# Mutations in a minibinder against an Acidobacteriota NADH:ubiquinone oxidoreductase subunit

The target was an Acidobacteriota protein containing an NADH:ubiquinone oxidoreductase 30 kDa subunit domain. Its binding site comprised the face and edge of a β-sheet, an adjacent helix and a long C-terminal loop.

Target sequence: MVGRDWESEVKAVFGEDNVSRGADGYFWVQIGPQALRESVAALKDRLGLTNLSTIVAEDMREHYLLSYPFLGGIVVTLQVRIDKDKPEVPSLAGTVAGAIVYEREVHDVMGITPVGHPDLRRQVLPDDWPVGVHPLRKDTKLPSGSME

The binder had 77 residues, forming three helices and a short strand.

Starting sequence: MKKKIVKLLIELNELIQKTKDDPNGAVSFFHPDGSNEKESEEEAIRILKAKGYSDEEIDKLAELFKAVYELRKEEKQ

Co-folded model of the target and the binder:
């Protein structure tokens, strides 16, 4: 159908209060972590958006934030707030191409655990990097260039 | 390669310490498995710019993940 009303379709799937239009002109959808797998299925089945291009992880001080941009005729980015007390999110590995690697990277540098990941091992951090040190968190302070 | 990644992680952490009062902290990731790496990089940059990250932060993140991608490509060969 030429001239699809993407805004109406996205809002119908996710609820009007959860959908916004970003400065990039694309849609951003707020979801809870428990809704992640269901939301990905709805993107694929109802909106035809199947290509996860990356995962962006942020430390927002009071919480972590994960952004999942799905590409197709438009871009819809799912955003998930993660409690710092329980830094976990359901794994998309096995159902979304690329997720297995993206999730390792997020775990390495931010310390957010992809629950149900089939092979959670280091992707970014060298094997001898200290356990539990996630270098892109705001509360992690590394020595400034002093030891190599 | 390992030393380069460690150096980039330290430099990026230093940038994060300079902006610790800023609400943003960022990680950018690229798809390494034969998908279009350029598409993944372009989308990550677009998202980070839309969220207001500085060019310095974005460039350092891109440098880190390019180094990681090159390391993983060498391991497959």
């Amino acid at each position: 159908m030429v001239g699809r009303d993407w805004e109406s379709e996205v809002k119908a799937v996710f609820g009007e209060d959860n959908v916004s239009r970003g400065a990039d002109g694309y849609f951003w959808v707020q979801i809870g972590p428990q809704a992640l797998r269901e939301s990905v299925a709805a993107l694929k089945d109802r909106l035809g958006l199947t290509n996860l291009s990356t995962i962006v992880a942020e430390d927002m001080r009071e919480h972590y934030l994960l952004s999942y941009p799905f590409l197709g005729g438009i871009v819809v980015t799912l955003q998930v707030r993660i409690d710092k007390d329980k830094p976990e999110v359901p794994s998309l590995a096995g159902t979304v191409a690329g997720a297995i690697v993206y999730e390792r990277e997020v775990h390495d540098v931010m310390g957010i655990t992809p629950v149900g990941h089939p092979d959670l091992r280091r992707q970014v951090l060298p094997d001898d990097w200290p356990v539990g040190v996630h270098p892109l968190r705001k509360d992690t302070k590394l020595p400034s260039g002093s030891m190599e | 390669m390992k030393k380069k990644i460690v150096k980039l992680l330290i430099e990026l952490n230093e940038l994060i310490q300079k902006t610790k009062d800023d609400p943003n902290g960022a990680v950018s990731f690229f798809h390494p498995d034969g998908s279009n790496e350029k598409e993944s990089e372009e989308e990550a940059i677009r998202i980070l710019k839309a969220k207001g990250y500085s060019d310095e932060e974005i460039d350092k993140l891109a440098e880190l993940f390019k180094a990681v991608y090159e390391l993983r490509k060498e391991e497959k060969q």

All structures and binding outcomes described here were computed, not measured in experiments. Each candidate was made from, and compared with, the working design, meaning the best design up to that point.

## 1. G25A, F30A, H31A and K51Q

Against the target, the variant with G25A, F30A, H31A and K51Q was predicted to perform better than the starting design, and it became the working design. Binder K51, on the second helix, had formed a salt bridge with target E58 and leaned against target W28. Glutamine held E58 through a neutral hydrogen bond instead.

In the binder loops, positions 25 and 30 made only glancing contact before and after, while H31A gave up packing against target Y102. Removing two neighboring rings may have left the strand more room, but no single mutation could be credited.

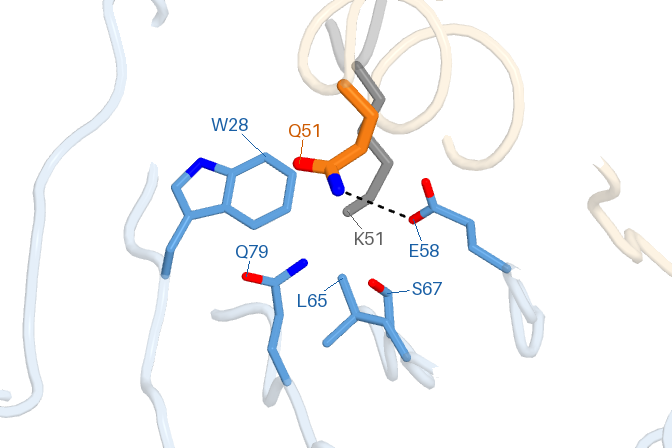
K51Q near target W28 and E58, with the old side chain in gray, the new one in orange and target residues in blue. Dashes in these pictures mark polar contacts in a single prediction; some don't hold up in repeat predictions, and the text doesn't count them.

## 2. S28Y

Carrying S28Y, the binder was predicted to bind better than the working design, and the mutation was kept. Serine on the binder strand had only grazed target I55 and E105. Tyrosine lay against target E105, V109 and L136 and hydrogen-bonded to E105, while its backbone paired with target A57. A ring tipped with a hydroxyl probably suited this mix of nonpolar and acidic residues, anchoring the strand along the sheet edge.

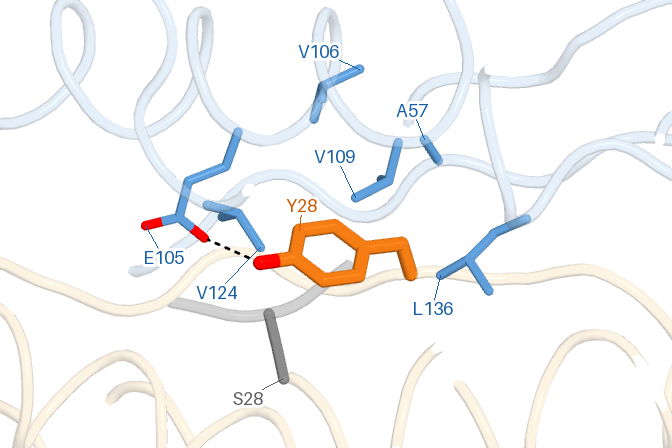
S28Y among target A57, E105, V109 and L136, with the old binder laid onto the new pose.

## 3. L9P, I10A, A30L and I47Q

Predicted binding after L9P, I10A, A30L and I47Q was far worse than that of the working design. The pose shifted, with binder position 9 losing target P135 and L136 and position 10 losing target M147. Binder L30 lacked the backbone hydrogen bonds that alanine had made with target T54 and I55, and binder Q47 put a polar amide against nonpolar target W28, V56 and P69. Proline may also have distorted the first helix. The candidate was discarded.

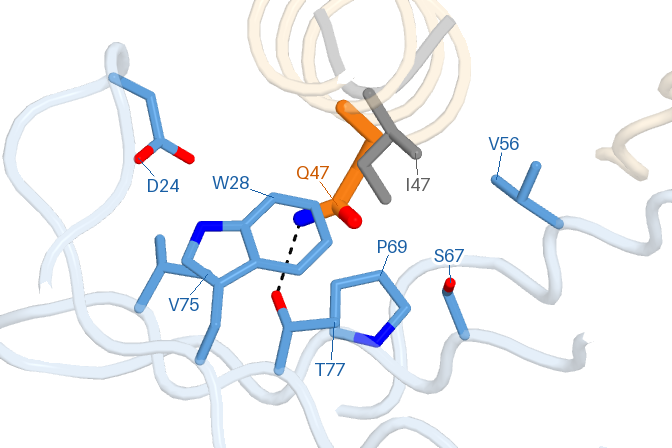
I47Q beside target W28, V56, P69 and T77.

## 4. L9Y and S40Y

With L9Y and S40Y, modelled binding weakened sharply, and neither was kept. Binder Y9 retained target P135 and reached target V109, V124, L125 and W129, but lost leucine's contact with target L136. On the second helix, binder Y40 lost serine's hydrogen bond to the backbone of target S53. Either ring may have been too bulky, and touching more of the target did not compensate.

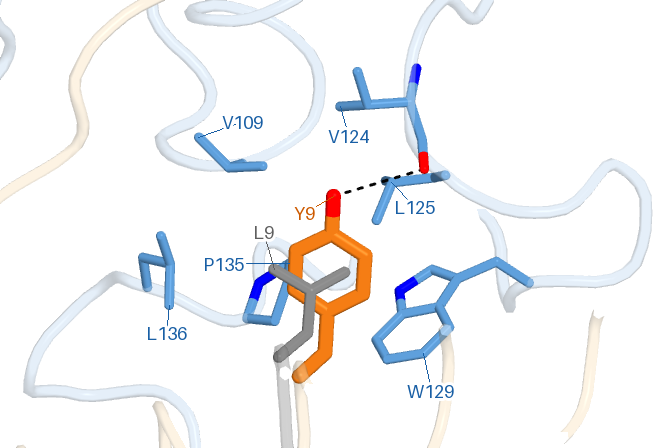
L9Y among target V109, V124, L125, W129, P135 and L136.

## 5. I10M

The I10M variant was predicted to perform on par with the working design, which stayed unchanged. Isoleucine on the first helix had rested on target M147, whereas methionine only brushed target L142, P143 and G145. This contact near the end of the target chain seemed to matter little.

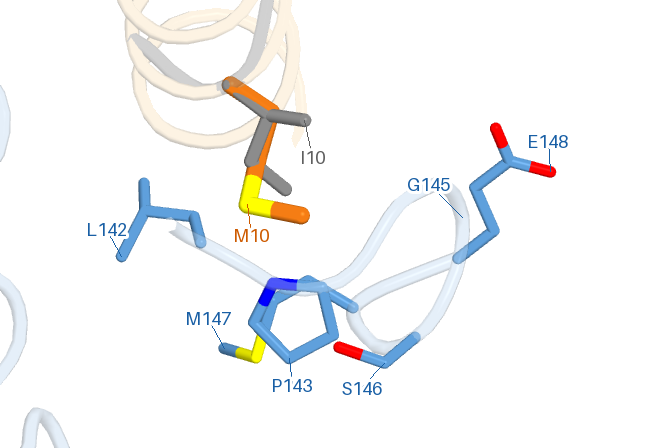
I10M near target L142, P143, G145 and M147.

## 6. L12A, V27I, A30V and R46K

Carrying L12A, V27I, A30V and R46K, the binder was expected to bind far worse than the working design. Binder A12 hardly reached target L136, which leucine had covered, and binder I27 lost valine's contact with target E58. Binder V30 kept its backbone bond to target T54 but no longer paired with target I55. Although still positive, binder K46 reproduced neither arginine's salt bridge with target D24 nor its packing against target Y26. Any of these losses could have contributed, and the set was dropped.

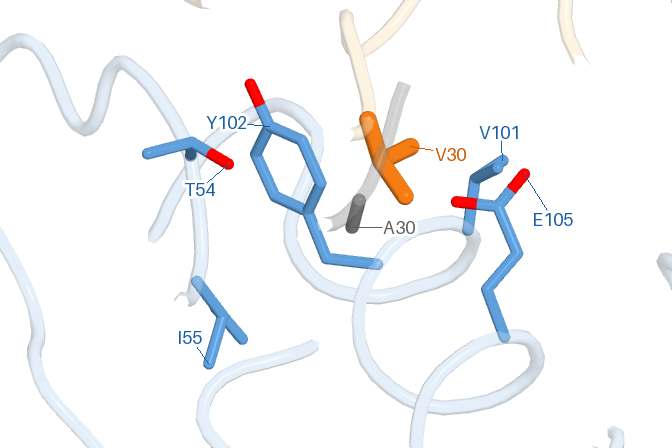
A30V beside target T54, I55, Y102 and E105.

## 7. N13S and E43A

Computed binding after N13S and E43A matched that of the working design, and neither was adopted. Binder N13 had hydrogen-bonded to the backbone of target P135, T140 and L142. The shorter serine kept the P135 bond and still lay against L142. Binder A43 retained glutamate's contact with target L71 and added target P69. Either both were tolerated or their effects offset each other.

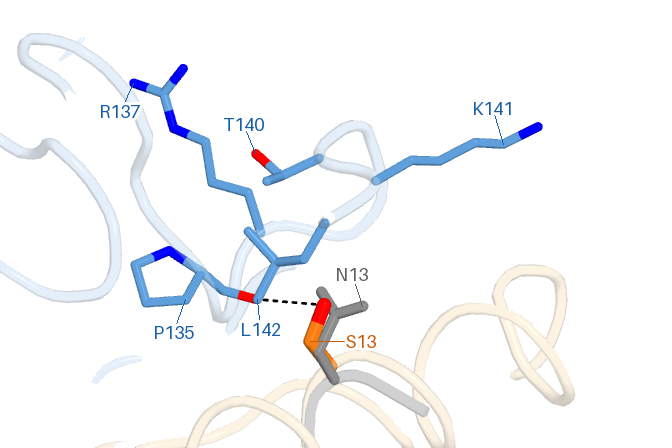
N13S beside target P135, T140 and L142.

## 8. I5T, A25H, A26G and Q51E

With I5T, A25H, A26G and Q51E, predicted binding weakened, and the candidate was set aside. Binder G26 lost alanine's backbone pairing with target D59, perhaps because glycine loosened the strand. Binder E51 gained a hydrogen bond to target Q79 but brought a negative charge close to target E58, a likely repulsion. Binder position 5 stayed peripheral, while binder H25 added a backbone bond to target K138.

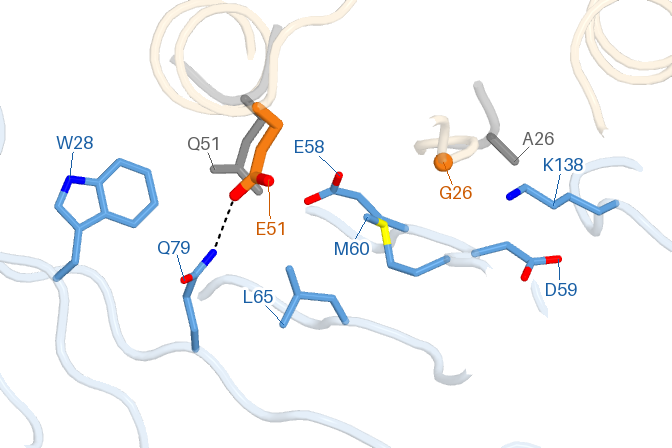
A26G and Q51E with target E58, D59, Q79 and K138.

## 9. Y28F, A30Q, E42K and A50E

The variant with Y28F, A30Q, E42K and A50E was predicted to perform worse than the working design and was not kept. Lacking the hydroxyl, binder F28 lost the hydrogen bond to target E105, and the ring packing and backbone pairing with target A57 went too. Binder Q30 lost the bonds to target T54 and I55, suggesting that this stretch had slipped. Binder E50 gained contacts but sat near the like-charged target D24, and binder position 42 made no lasting contact in either form.

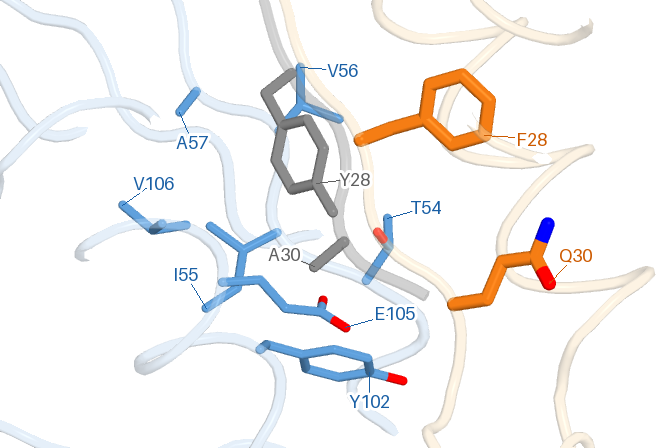
Y28F and A30Q with target T54, I55, A57, Y102 and E105.

## 10. E43Q and R72L

Carrying E43Q and R72L, the binder was predicted to bind better, and both mutations entered the working design. Binder Q43 extended glutamate's contact with target L71 to target S53 and P69. On the third helix, binder L72 gave up arginine's salt bridge with target E105, kept target V101 and added target Q123. Binder P32 and D33 also settled against target Y102 and V101, respectively. Uncharged side chains plausibly suited these partly nonpolar patches, although the two effects were not separated.

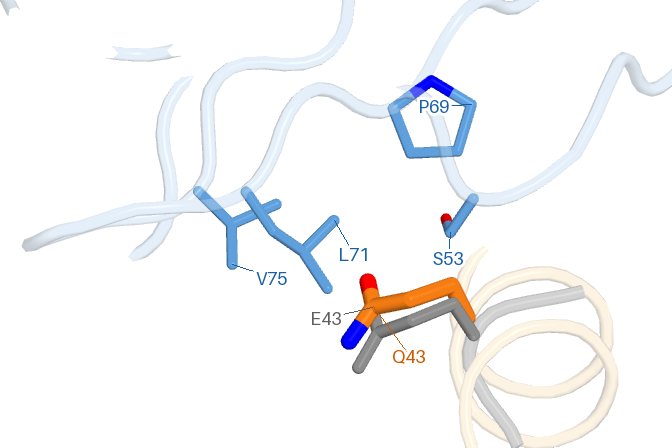
E43Q beside target S53, P69 and L71.

## 11. T19A

Modelled binding after T19A was on par with that of the working design, so threonine stayed. Neither side chain at this binder loop position made sustained contact with the target, which probably explained the result.

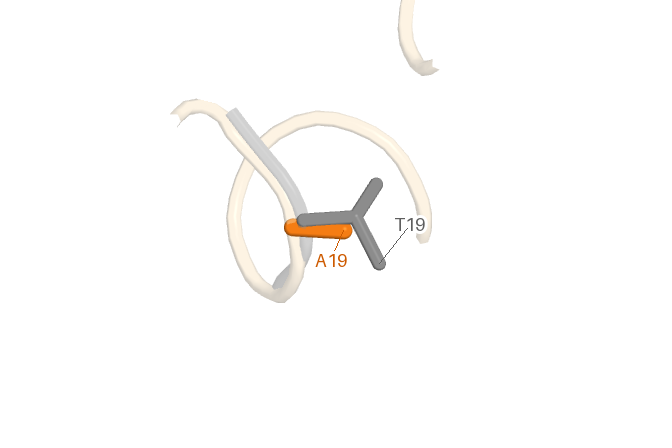
T19A, with no target residue close enough to be drawn.

## 12. N24P and S40A

With N24P and S40A, predicted binding fell steeply, and both were rejected. Binder A40 had no hydroxyl to bond with the backbone of target S53. Binder N24 had only skimmed target E58, but proline may have reshaped that loop, since new backbone pairings appeared nearby. Binder K2 also lost its hold on target V124 and L125. Either mutation could have been responsible.

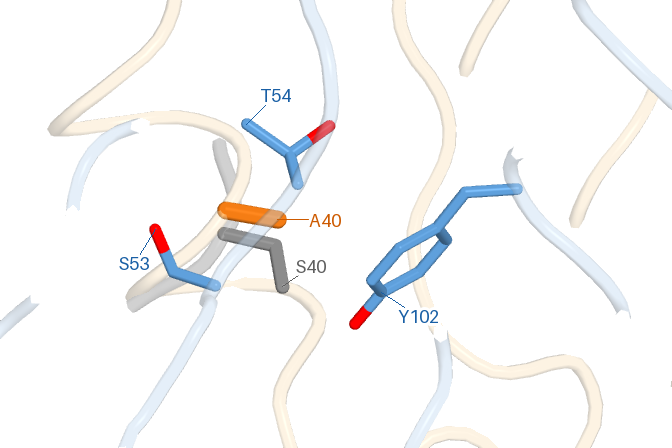
S40A near target S53, T54 and Y102.

## 13. P23E

Against the target, the P23E variant was predicted to perform like the working design and was not adopted. Proline in this binder loop had made only marginal contact, whereas glutamate lay against target M60 and R61, forming a salt bridge with R61 and a hydrogen bond to its backbone. The cost of shedding water or losing proline's rigidity may have cancelled the gain.

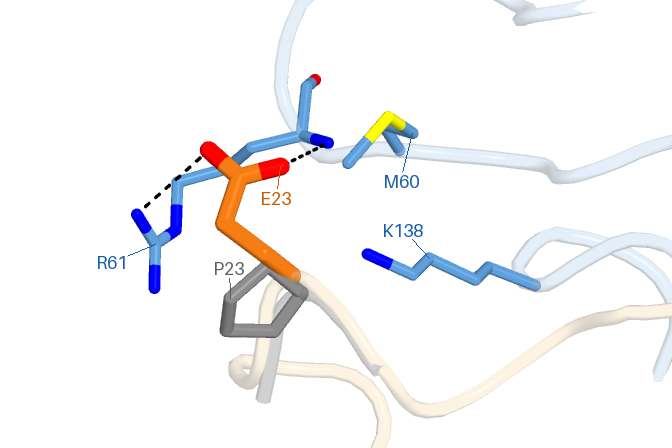
P23E beside target M60, R61 and K138.

## 14. A26Y, F29L, Q51K and L64Y

Carrying A26Y, F29L, Q51K and L64Y, the binder was expected to bind far worse than the working design. Binder Y26 kept its backbone pairing with target D59, but binder Q17 and K20 lost their bonds to target K138, possibly through crowding by the ring. Binder L29 lost phenylalanine's packing against target V56, and binder position 64 remained marginal. Binder K51 restored the salt bridge with target E58 without rescuing the candidate, which was discarded.

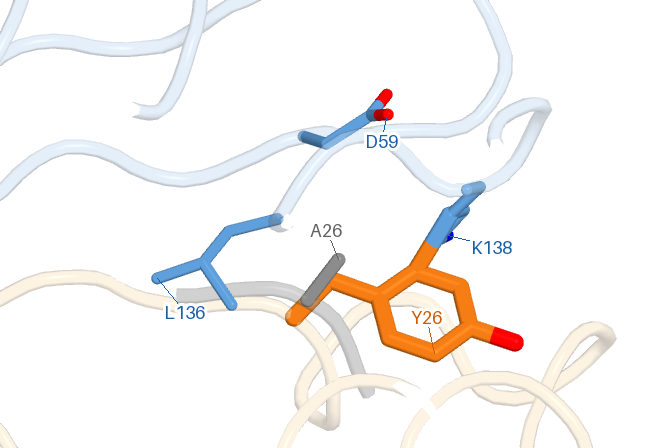
A26Y near target D59, L136 and K138.

## 15. P23E and A50K

Predicted binding after P23E and A50K was level with that of the working design, and neither was carried forward. Binder E23 again met target M60 and R61, this time without the salt bridge. Binder K50 rested on target W28 as alanine had, presumably through the nonpolar part of its side chain.

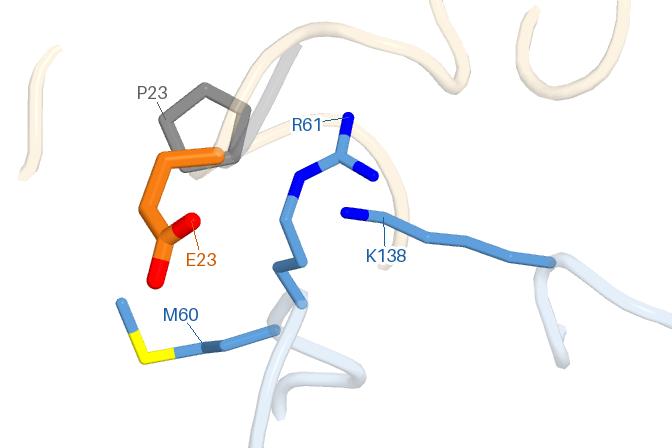
P23E with target M60, R61 and K138.

## 16. T19A and D33E

With T19A and D33E, computed binding held steady, and the working design was retained. Binder position 19 again stayed clear of the target, and binder E33 preserved aspartate's charge and its contact with target V101. Binder K20 lost its packing against target K138 at no evident cost.

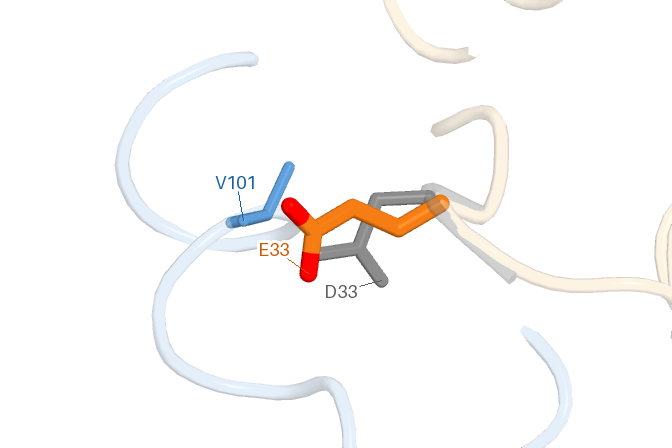
D33E beside target V101.

## The final design and what the target favored

The best design was candidate 10, which carried G25A, S28Y, F30A, H31A, E43Q, K51Q and R72L. It was predicted to bind far better than the starting design, with a confidently modelled interface.

Final sequence: MKKKIVKLLIELNELIQKTKDDPNAAVYFAAPDGSNEKESEEQAIRILKAQGYSDEEIDKLAELFKAVYELLKEEKQ

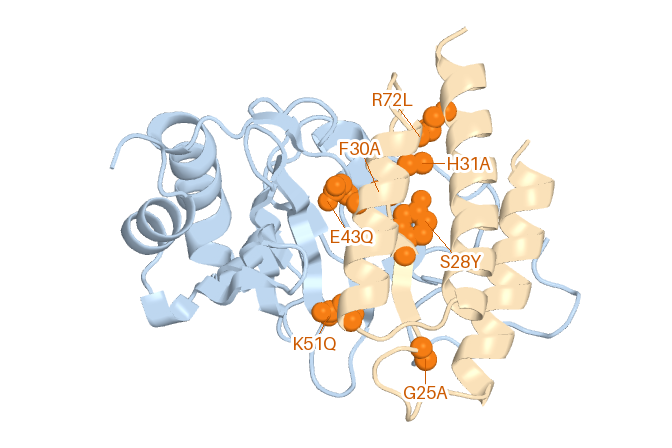
The final complex, with the target in pale blue, the binder in pale orange and side chains that differ from the start as orange spheres.

The predictions favored a binder whose backbone paired with the target's sheet edge, joining binder positions 26, 28 and 30 to target D59, A57 and I55. Tyrosine at 28 was the only improvement isolated by a single mutation. Alanine appeared to suit 26 and 30, as every candidate that replaced it did worse, though always with other mutations present.

On the sheet face, the favored binder had hydrophobic F29 and I47, arginine at 46 for target D24, neutral glutamines at 43 and 51, and serine at 40 for the backbone of target S53. Binder L9 and L12 covered target L136 in the long loop, and binder L72 met target V101. These preferences were inferred from grouped mutations. Binder positions 10, 13, 19, 23 and 33 tolerated some variation, and 50 accepted lysine.

The predictions argued against prolines at binder positions 9 and 24, bulky rings at 9, 26 and 40, and acidic residues facing target D24 or E58. Overall, they favored preserving backbone pairing and close nonpolar packing over adding salt bridges.